Interviewer: The target is an RHS repeat domain-containing protein from Gammaproteobacteria.

Target sequence: ANGVTSSLAYTGVDGWLASVSTAGSTTRFDYDAVGQITRVTRGDGSWLSYEYDDARRLVAIGNNLGERLEYDVDTKGNRTAQRSKDASGSLVRQQQWAY

Starting minibinder: QRKRFRVSMSNNLQLYYDFQRALPYVLQERRNSLSEEDRKAAIEMFEKMESLDTMDRDEKRSILEDLEKFAEEFGYEVEITD

Co-folded model of the target and the binder:
């Protein structure tokens, strides 16, 4: 049986964690210019993506299957709504909060 | 310098995001001083998270508590929420 190495690799410019390799599988991390994670790509090629508004607040999570979580955020940064959508864009679940 | 993270157990997509935002950030500041033991612990946590969809609530709580203890060693507070 062959050995499998495990490692952490960092970006050369900013030192952000670029990848984690485990058991022959590599998870990769992509970042925007200010260091917010925008994508995680798994060893099988599946991925999650992350979207932010201009105030750097998370407003959406998506994946390679087209499923989404979307968030409404008020001016104070409170999450006021959450919507889960399936791959066709159909609303599956919805929650709302008041502050 | 503010060193706090919130990790929600309410939804697997959110949980995965919260984890994958927090652990890399903790590791970045100590990338040149991480012990072999700490490096292995971090990799184990990343590996476990790739099986998130198969975990029950107690298993999810356990790995998030591992993250909390790991992060605390490096001066970060992790708040686990339902």
């Amino acid at each position: 049986a062959n050995g499998v190495t495990s490692s952490l690799a960092y970006t050369g410019v900013d030192g952000w964690l670029a990848s984690v390799s485990t058991a022959g599988s590599t998870t990769r991390f992509d970042y925007d210019a200010v260091g917010q994670i925008t994508r995680v790509t798994r060893g099988d090629g599946s991925w999650l993506s992350y979207e932010y508004d201009d105030a750097r607040r998370l407003v959406a999570i998506g994946n390679n299957l087209g499923e989404r979580l979307e968030y409404d955020v008020d001016t104070k940064g409170n999450r006021t709504a959450q919507r889960s959508k399936d791959a066709s864009g159909s609303l599956v679940r919805q929650q709302q909060w008041a502050y | 310098q503010r060193k706090r993270f919130r990790v929600s157990m309410s939804n697997n997509l959110q949980l995965y995001y919260d984890f994958q935002r927090a652990l890399p950030y903790v590791l970045q500041e100590r990338r040149n001083s991480l012990s072999e033991e700490d490096r292995k612990a971090a990799i184990e946590m990343f590996e476990k998270m790739e099986s998130l969809d198969t975990m029950d609530r107690d298993e999810k709580r356990s790995i998030l508590e591992d993250l909390e203890k790991f992060a605390e060693e490096f001066g970060y507070e992790v708040e686990i929420t339902d």

Designer: Every structure and binding effect here is computed by a model, rather than measured.

Interviewer: Are isoleucine in place of Leu27 and leucine in place of Ile43 worthwhile for the binder?

Designer: Probably not; binding is predicted to fall sharply. Both original residues touch target Leu8, and Ile43 also meets target Ser6 and Ser7. The variant has no reliable placement. Both mutations preserve size and hydrophobicity, so shape may matter.

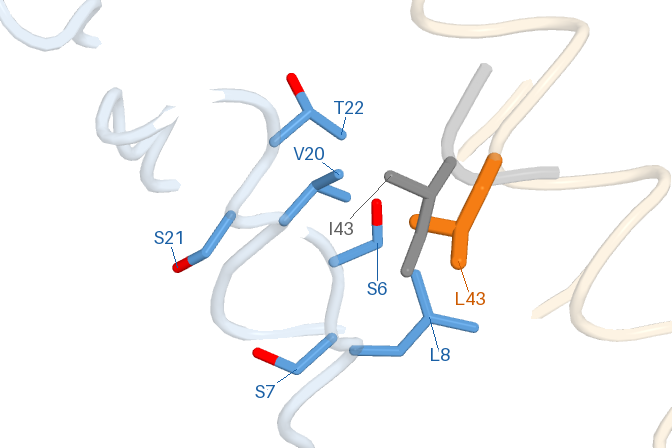
Leucine in place of Ile43 near target Ser6, Ser7 and Leu8, with the old side chain gray, the new orange and the target blue. Dashes in these pictures mark polar contacts in a single prediction; the text counts only contacts that most of the models share.

Interviewer: Arginine in place of Tyr16, aspartate in place of Leu34: upgrade or downgrade?

Designer: A large predicted downgrade. Binder Tyr16 rests against target Val40 and Leu48, while Leu34 grazes target Leu8. Charges may suit these nonpolar surfaces poorly, but no dependable structure emerges to check.

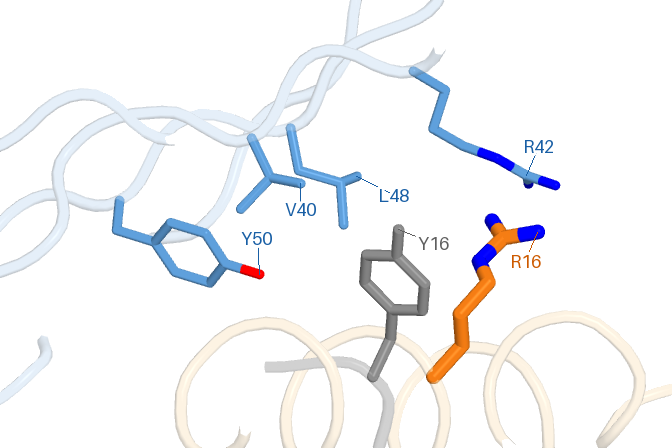
Arginine in place of Tyr16, near target Val40, Arg42 and Leu48.

Interviewer: How does binding compare with leucine in place of Tyr16 and tryptophan in place of Glu47?

Designer: It is modelled as much weaker than the parent sequence's. The binder gives up its ring against target Val40 and Leu48 and adds bulk where Glu47 meets target Thr22. Its placement is uncertain, and either mutation could be responsible.

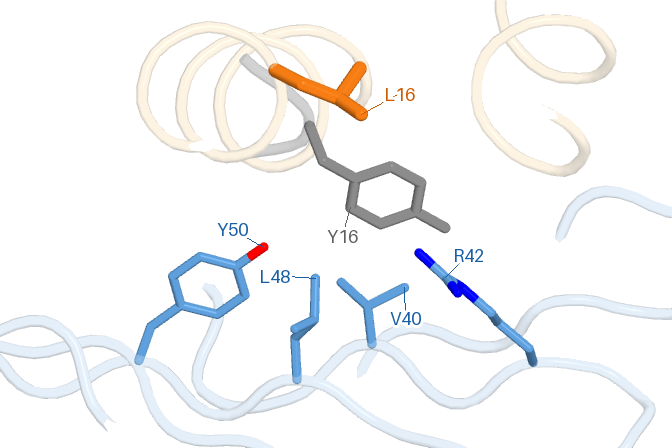
Leucine in place of Tyr16, near target Val40 and Leu48.

Interviewer: Verdict on leucine in place of both Gln20 and Glu50?

Designer: Detrimental, by prediction. Binder Leu20 keeps glutamine's contacts with target Phe29 and Val40 and adds Ile37. Binder Leu50 still touches target Arg42 but cannot form glutamate's salt bridge, a loss that may outweigh the extra packing.

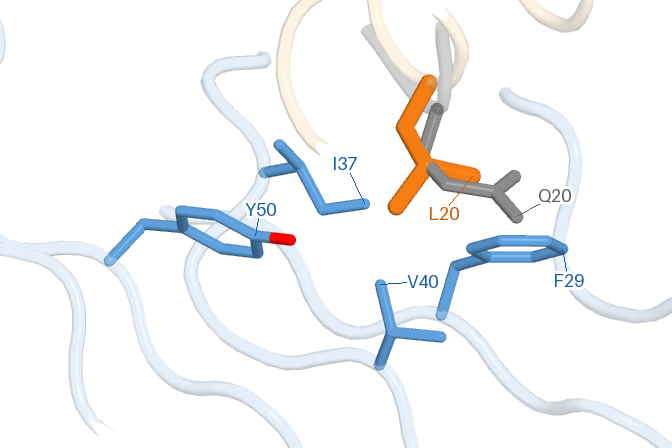
Leucine in place of Gln20, near target Phe29, Ile37 and Val40.

Interviewer: True or false: tryptophan in place of Phe46, with glutamine in place of Glu47, strengthens binding.

Designer: False; predicted binding gets far weaker. Tryptophan meets target Leu17, Val20 and Phe29, as phenylalanine does, and glutamine adds a hydrogen bond to target Thr22. Those contacts don't explain the drop, though binder Tyr17 loses its hydrogen bond to target Tyr52.

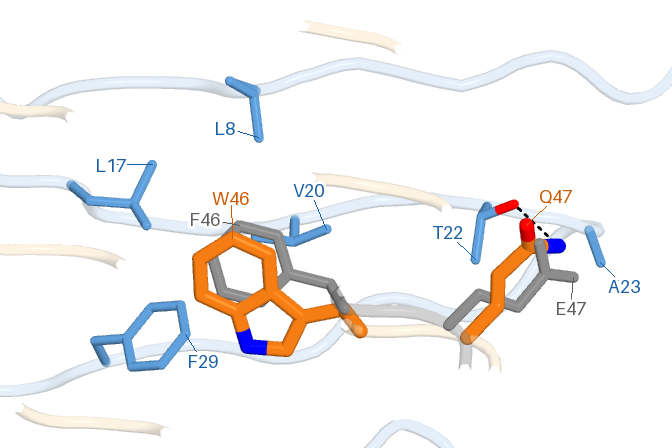
Tryptophan in place of Phe46 and glutamine in place of Glu47, near target Val20, Thr22 and Phe29.

Interviewer: Is binding better or worse with proline in place of Tyr16 and histidine in place of Gln28?

Designer: Much worse, as modelled, and the binder sits differently. Proline loses tyrosine's packing and may distort the first helix. Histidine stays against target Trp16, but hydrogen-bonds to the target backbone at Gly35 instead of Asp14.

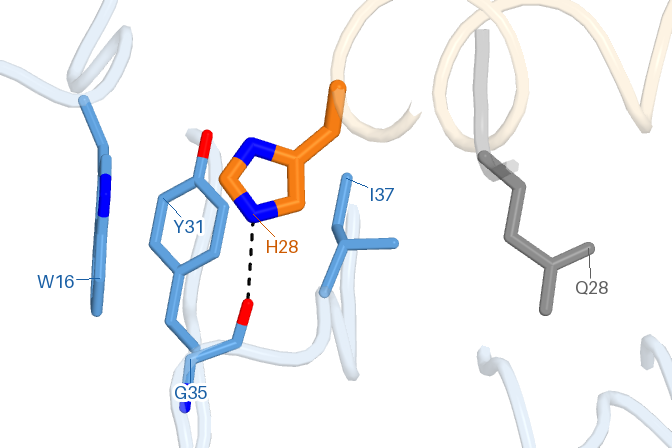
Histidine in place of Gln28 near target Trp16, Tyr31 and Gly35, with the old binder overlaid on the new pose.

Interviewer: Are threonine in place of Ile43 and serine in place of Phe46 worth having?

Designer: Probably not; a steep fall is expected. Threonine hydrogen-bonds to target Ser6, but serine keeps only Val20 of phenylalanine's target partners. Small polar side chains probably cover this hydrophobic patch poorly.

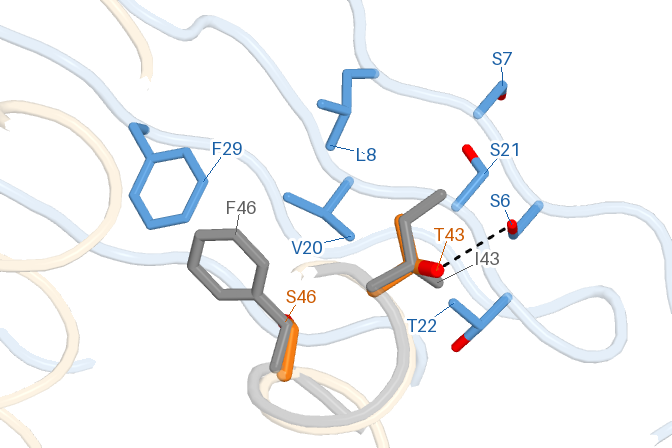
Threonine in place of Ile43 and serine in place of Phe46, near target Ser6, Leu8 and Val20.

Interviewer: Lysine in place of Arg31, arginine in place of Glu47: upgrade or downgrade?

Designer: A major downgrade in computed binding. In the binder's loop, lysine keeps target Tyr10 but loses Gly15, while Arg47 loses glutamate's contact with target Thr22. Either loss could contribute.

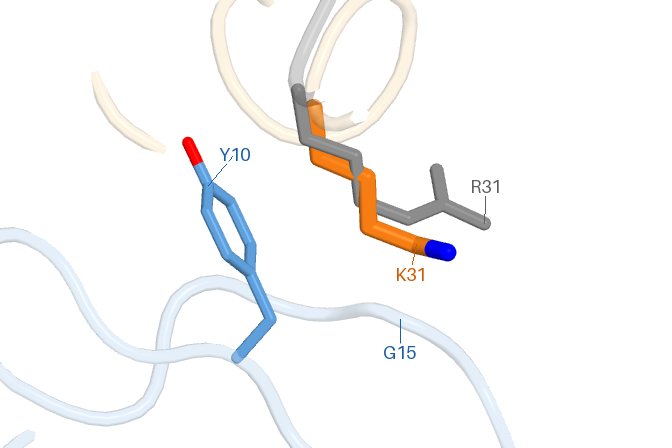
Lysine in place of Arg31, near target Tyr10 and Gly15.

Interviewer: How does the variant with tryptophan in place of Tyr17 and lysine in place of Ile43 bind?

Designer: Far more weakly than the parent sequence, the model predicts, with no trustworthy arrangement. Binder Tyr17 nestles among target Tyr50, Tyr52, Leu58 and Ile61. Tryptophan might crowd them, while lysine would bring charge toward target Leu8.

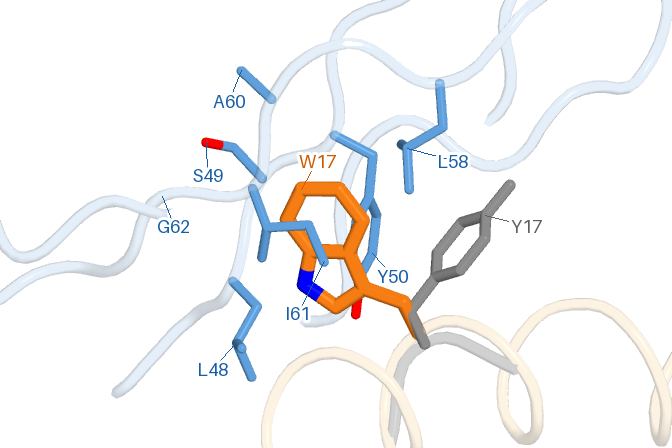
Tryptophan in place of Tyr17, overlaid on the earlier pose near target Tyr50, Leu58 and Ile61.

Interviewer: Your verdict on arginine in place of Leu13 and tyrosine in place of Arg31?

Designer: Predicted to be strongly detrimental. Originally, leucine touches target Leu69, and arginine lies against target Tyr10 and Gly15. The variant cannot be placed with confidence, so the cause stays unclear.

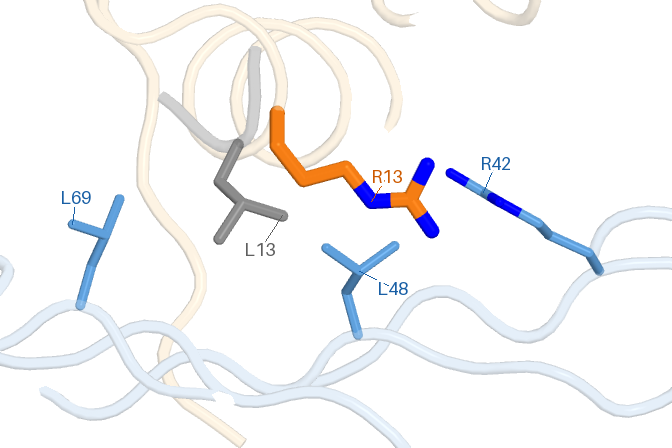
Arginine in place of Leu13, overlaid on the earlier pose near target Arg42, Leu48 and Leu69.

Interviewer: True or false: histidine in place of Tyr17, with arginine in place of Gln28, strengthens binding.

Designer: True; predicted binding improves, and both mutations enter the parent sequence. The smaller histidine loses target Ile61 but still meets Tyr50 and Leu58 and hydrogen-bonds to Tyr52. Arginine preserves the hydrogen bond to target Asp14's backbone and the Trp16 contact, adding Gly15. Binder Leu13 also moves from target Leu69 to Leu48. Adjusting the fit while retaining both hydrogen bonds may help, but neither mutation can be credited alone.

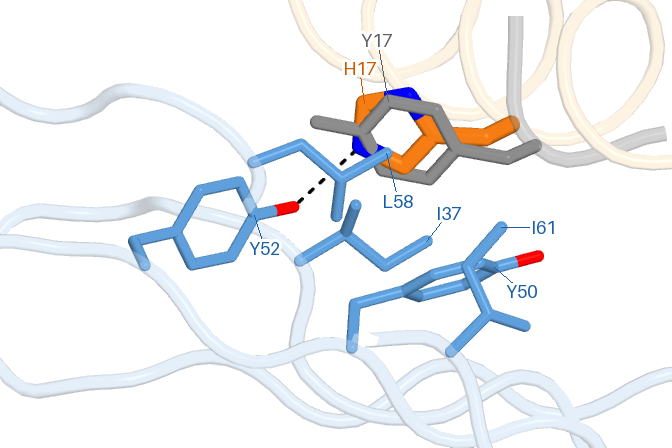
Histidine in place of Tyr17, near target Tyr50, Tyr52 and Leu58.

Interviewer: Better or worse with lysine in place of Tyr16 and glycine in place of Thr54?

Designer: Far worse than the new parent sequence, by prediction. Lysine keeps target Leu48, loses Val40 and approaches Arg42, where like charges probably repel. Binder position 54 makes no lasting contact either way, though glycine could loosen its helix.

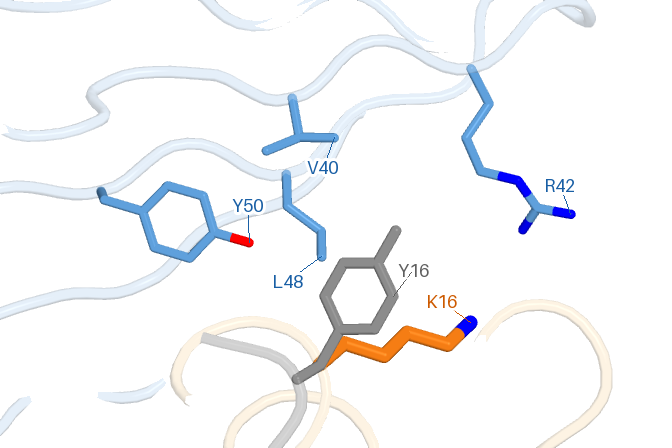
Lysine in place of Tyr16, near target Val40, Arg42 and Leu48.

Interviewer: Do tyrosine in place of Gln20 and glutamine in place of Arg39 pay off?

Designer: Probably not; binding is expected to decline. Tyrosine adds contact with target Leu48, but binder Tyr16 loses target Val40, perhaps through crowding. Glutamine stays against target Leu8 without arginine's hydrogen bond to target Ser6's backbone.

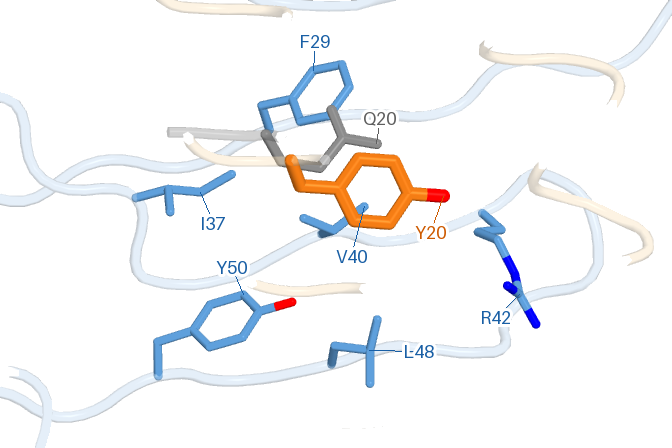
Tyrosine in place of Gln20, near target Phe29, Val40 and Leu48.

Interviewer: Methionine in place of Leu27, asparagine in place of Arg28: upgrade or downgrade?

Designer: A steep modelled downgrade. Methionine reaches target Leu17 as well as Leu8. Asparagine trades the hydrogen bond to target Asp14 for bonds to target Tyr31 and Leu17's backbone. Elsewhere, binder Asp18 gains a salt bridge with target Arg79, while binder Arg39 loses its backbone partner. The new contacts apparently don't replace the old.

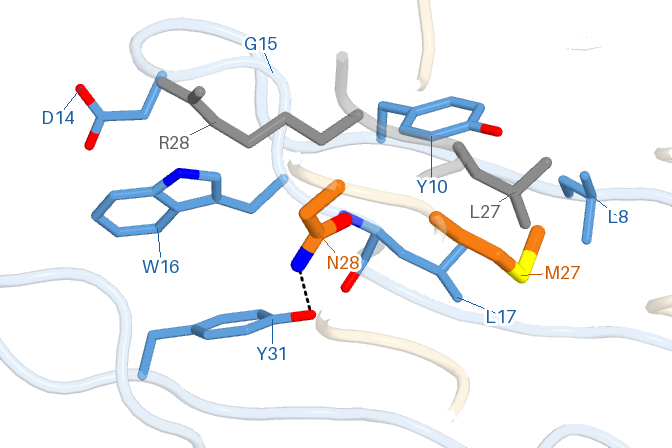
Asparagine in place of Arg28 and methionine in place of Leu27, near target Leu8, Trp16, Leu17 and Tyr31.

Interviewer: How does binding compare with threonine in place of Arg21 and leucine in place of Phe74?

Designer: It is predicted to be tighter, and both mutations join the parent sequence. Threonine only brushes target Ile37, which arginine presses against, and binder position 74, in the third helix, has no consistent target contact before or after. The contacts don't explain this gain.

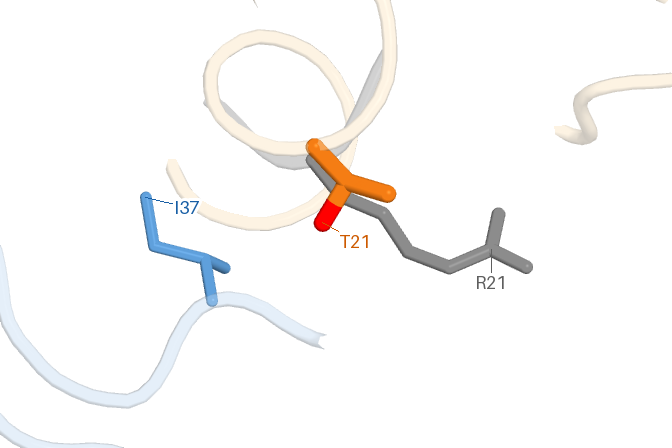
Threonine in place of Arg21, near target Ile37.

Interviewer: Verdict on tryptophan in place of Leu27 and threonine in place of Ile43?

Designer: Highly detrimental in the prediction, with no reliable bound structure. Both original residues meet target Leu8. Tryptophan may be too bulky there, or threonine too small and polar.

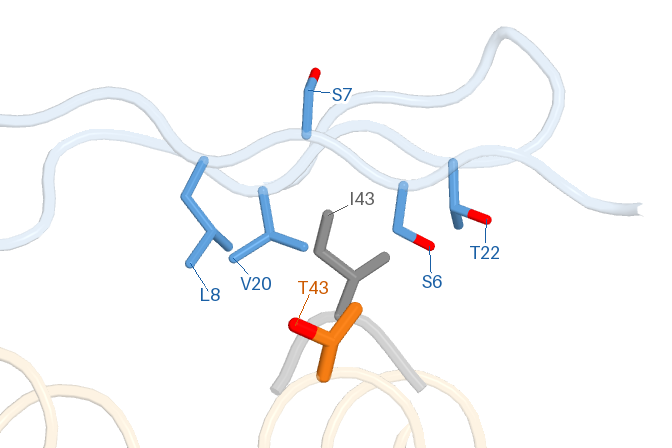
Threonine in place of Ile43, near target Ser6, Leu8 and Val20.

Interviewer: True or false: isoleucine in place of Arg28, with valine in place of Phe46, strengthens binding.

Designer: False; computed binding weakens greatly, and the binder shifts. Isoleucine touches target Tyr10, Trp16 and Leu17, but its side chain cannot hydrogen-bond to Asp14. Valine, like serine earlier, reaches only target Val20, suggesting it is too small.

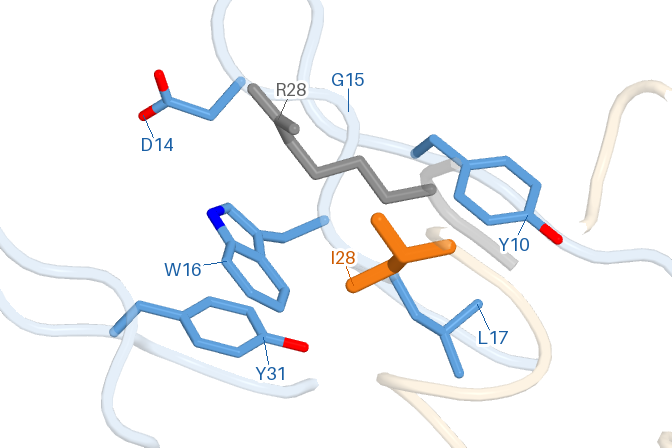
Isoleucine in place of Arg28, near target Tyr10, Asp14 and Trp16.

Interviewer: Which design comes out best overall?

Designer: The one carrying His17, Thr21, Arg28 and Leu74, predicted to bind far better than the start, with a confidently modelled interface.

Final sequence: QRKRFRVSMSNNLQLYHDFQTALPYVLRERRNSLSEEDRKAAIEMFEKMESLDTMDRDEKRSILEDLEKFAEELGYEVEITD

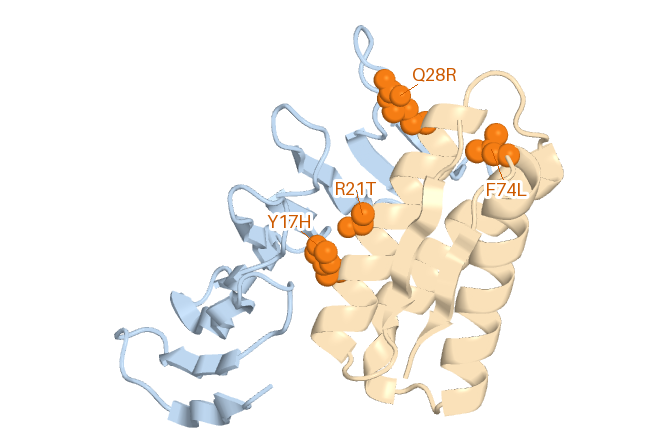
The final complex, with the target pale blue, the binder pale orange and side chains that differ from the start as orange spheres.

Interviewer: What does this target want from a binder?

Designer: The predictions favor two helices covering its hydrophobic strands. That means aromatic Tyr16 against target Val40 and Leu48, Phe46 against target Leu17, Val20 and Phe29, and aliphatic Leu27 and Ile43 around target Leu8.

They also favor polar side chains that reach specific partners: binder Gln14 to target Arg79, His17 to target Tyr52, Glu50 to target Arg42, and Arg28 and Arg39 to the target backbone at Asp14 and Ser6, respectively. Binder Gln20, Arg31 and Glu47 add packing.

Because the mutations come in pairs, individual warnings are tentative. Still, the predictions argue against positive charge or proline at binder position 16, resizing Phe46, reshaping Leu27 or Ile43, and trading established hydrogen bonds or the salt bridge for extra packing.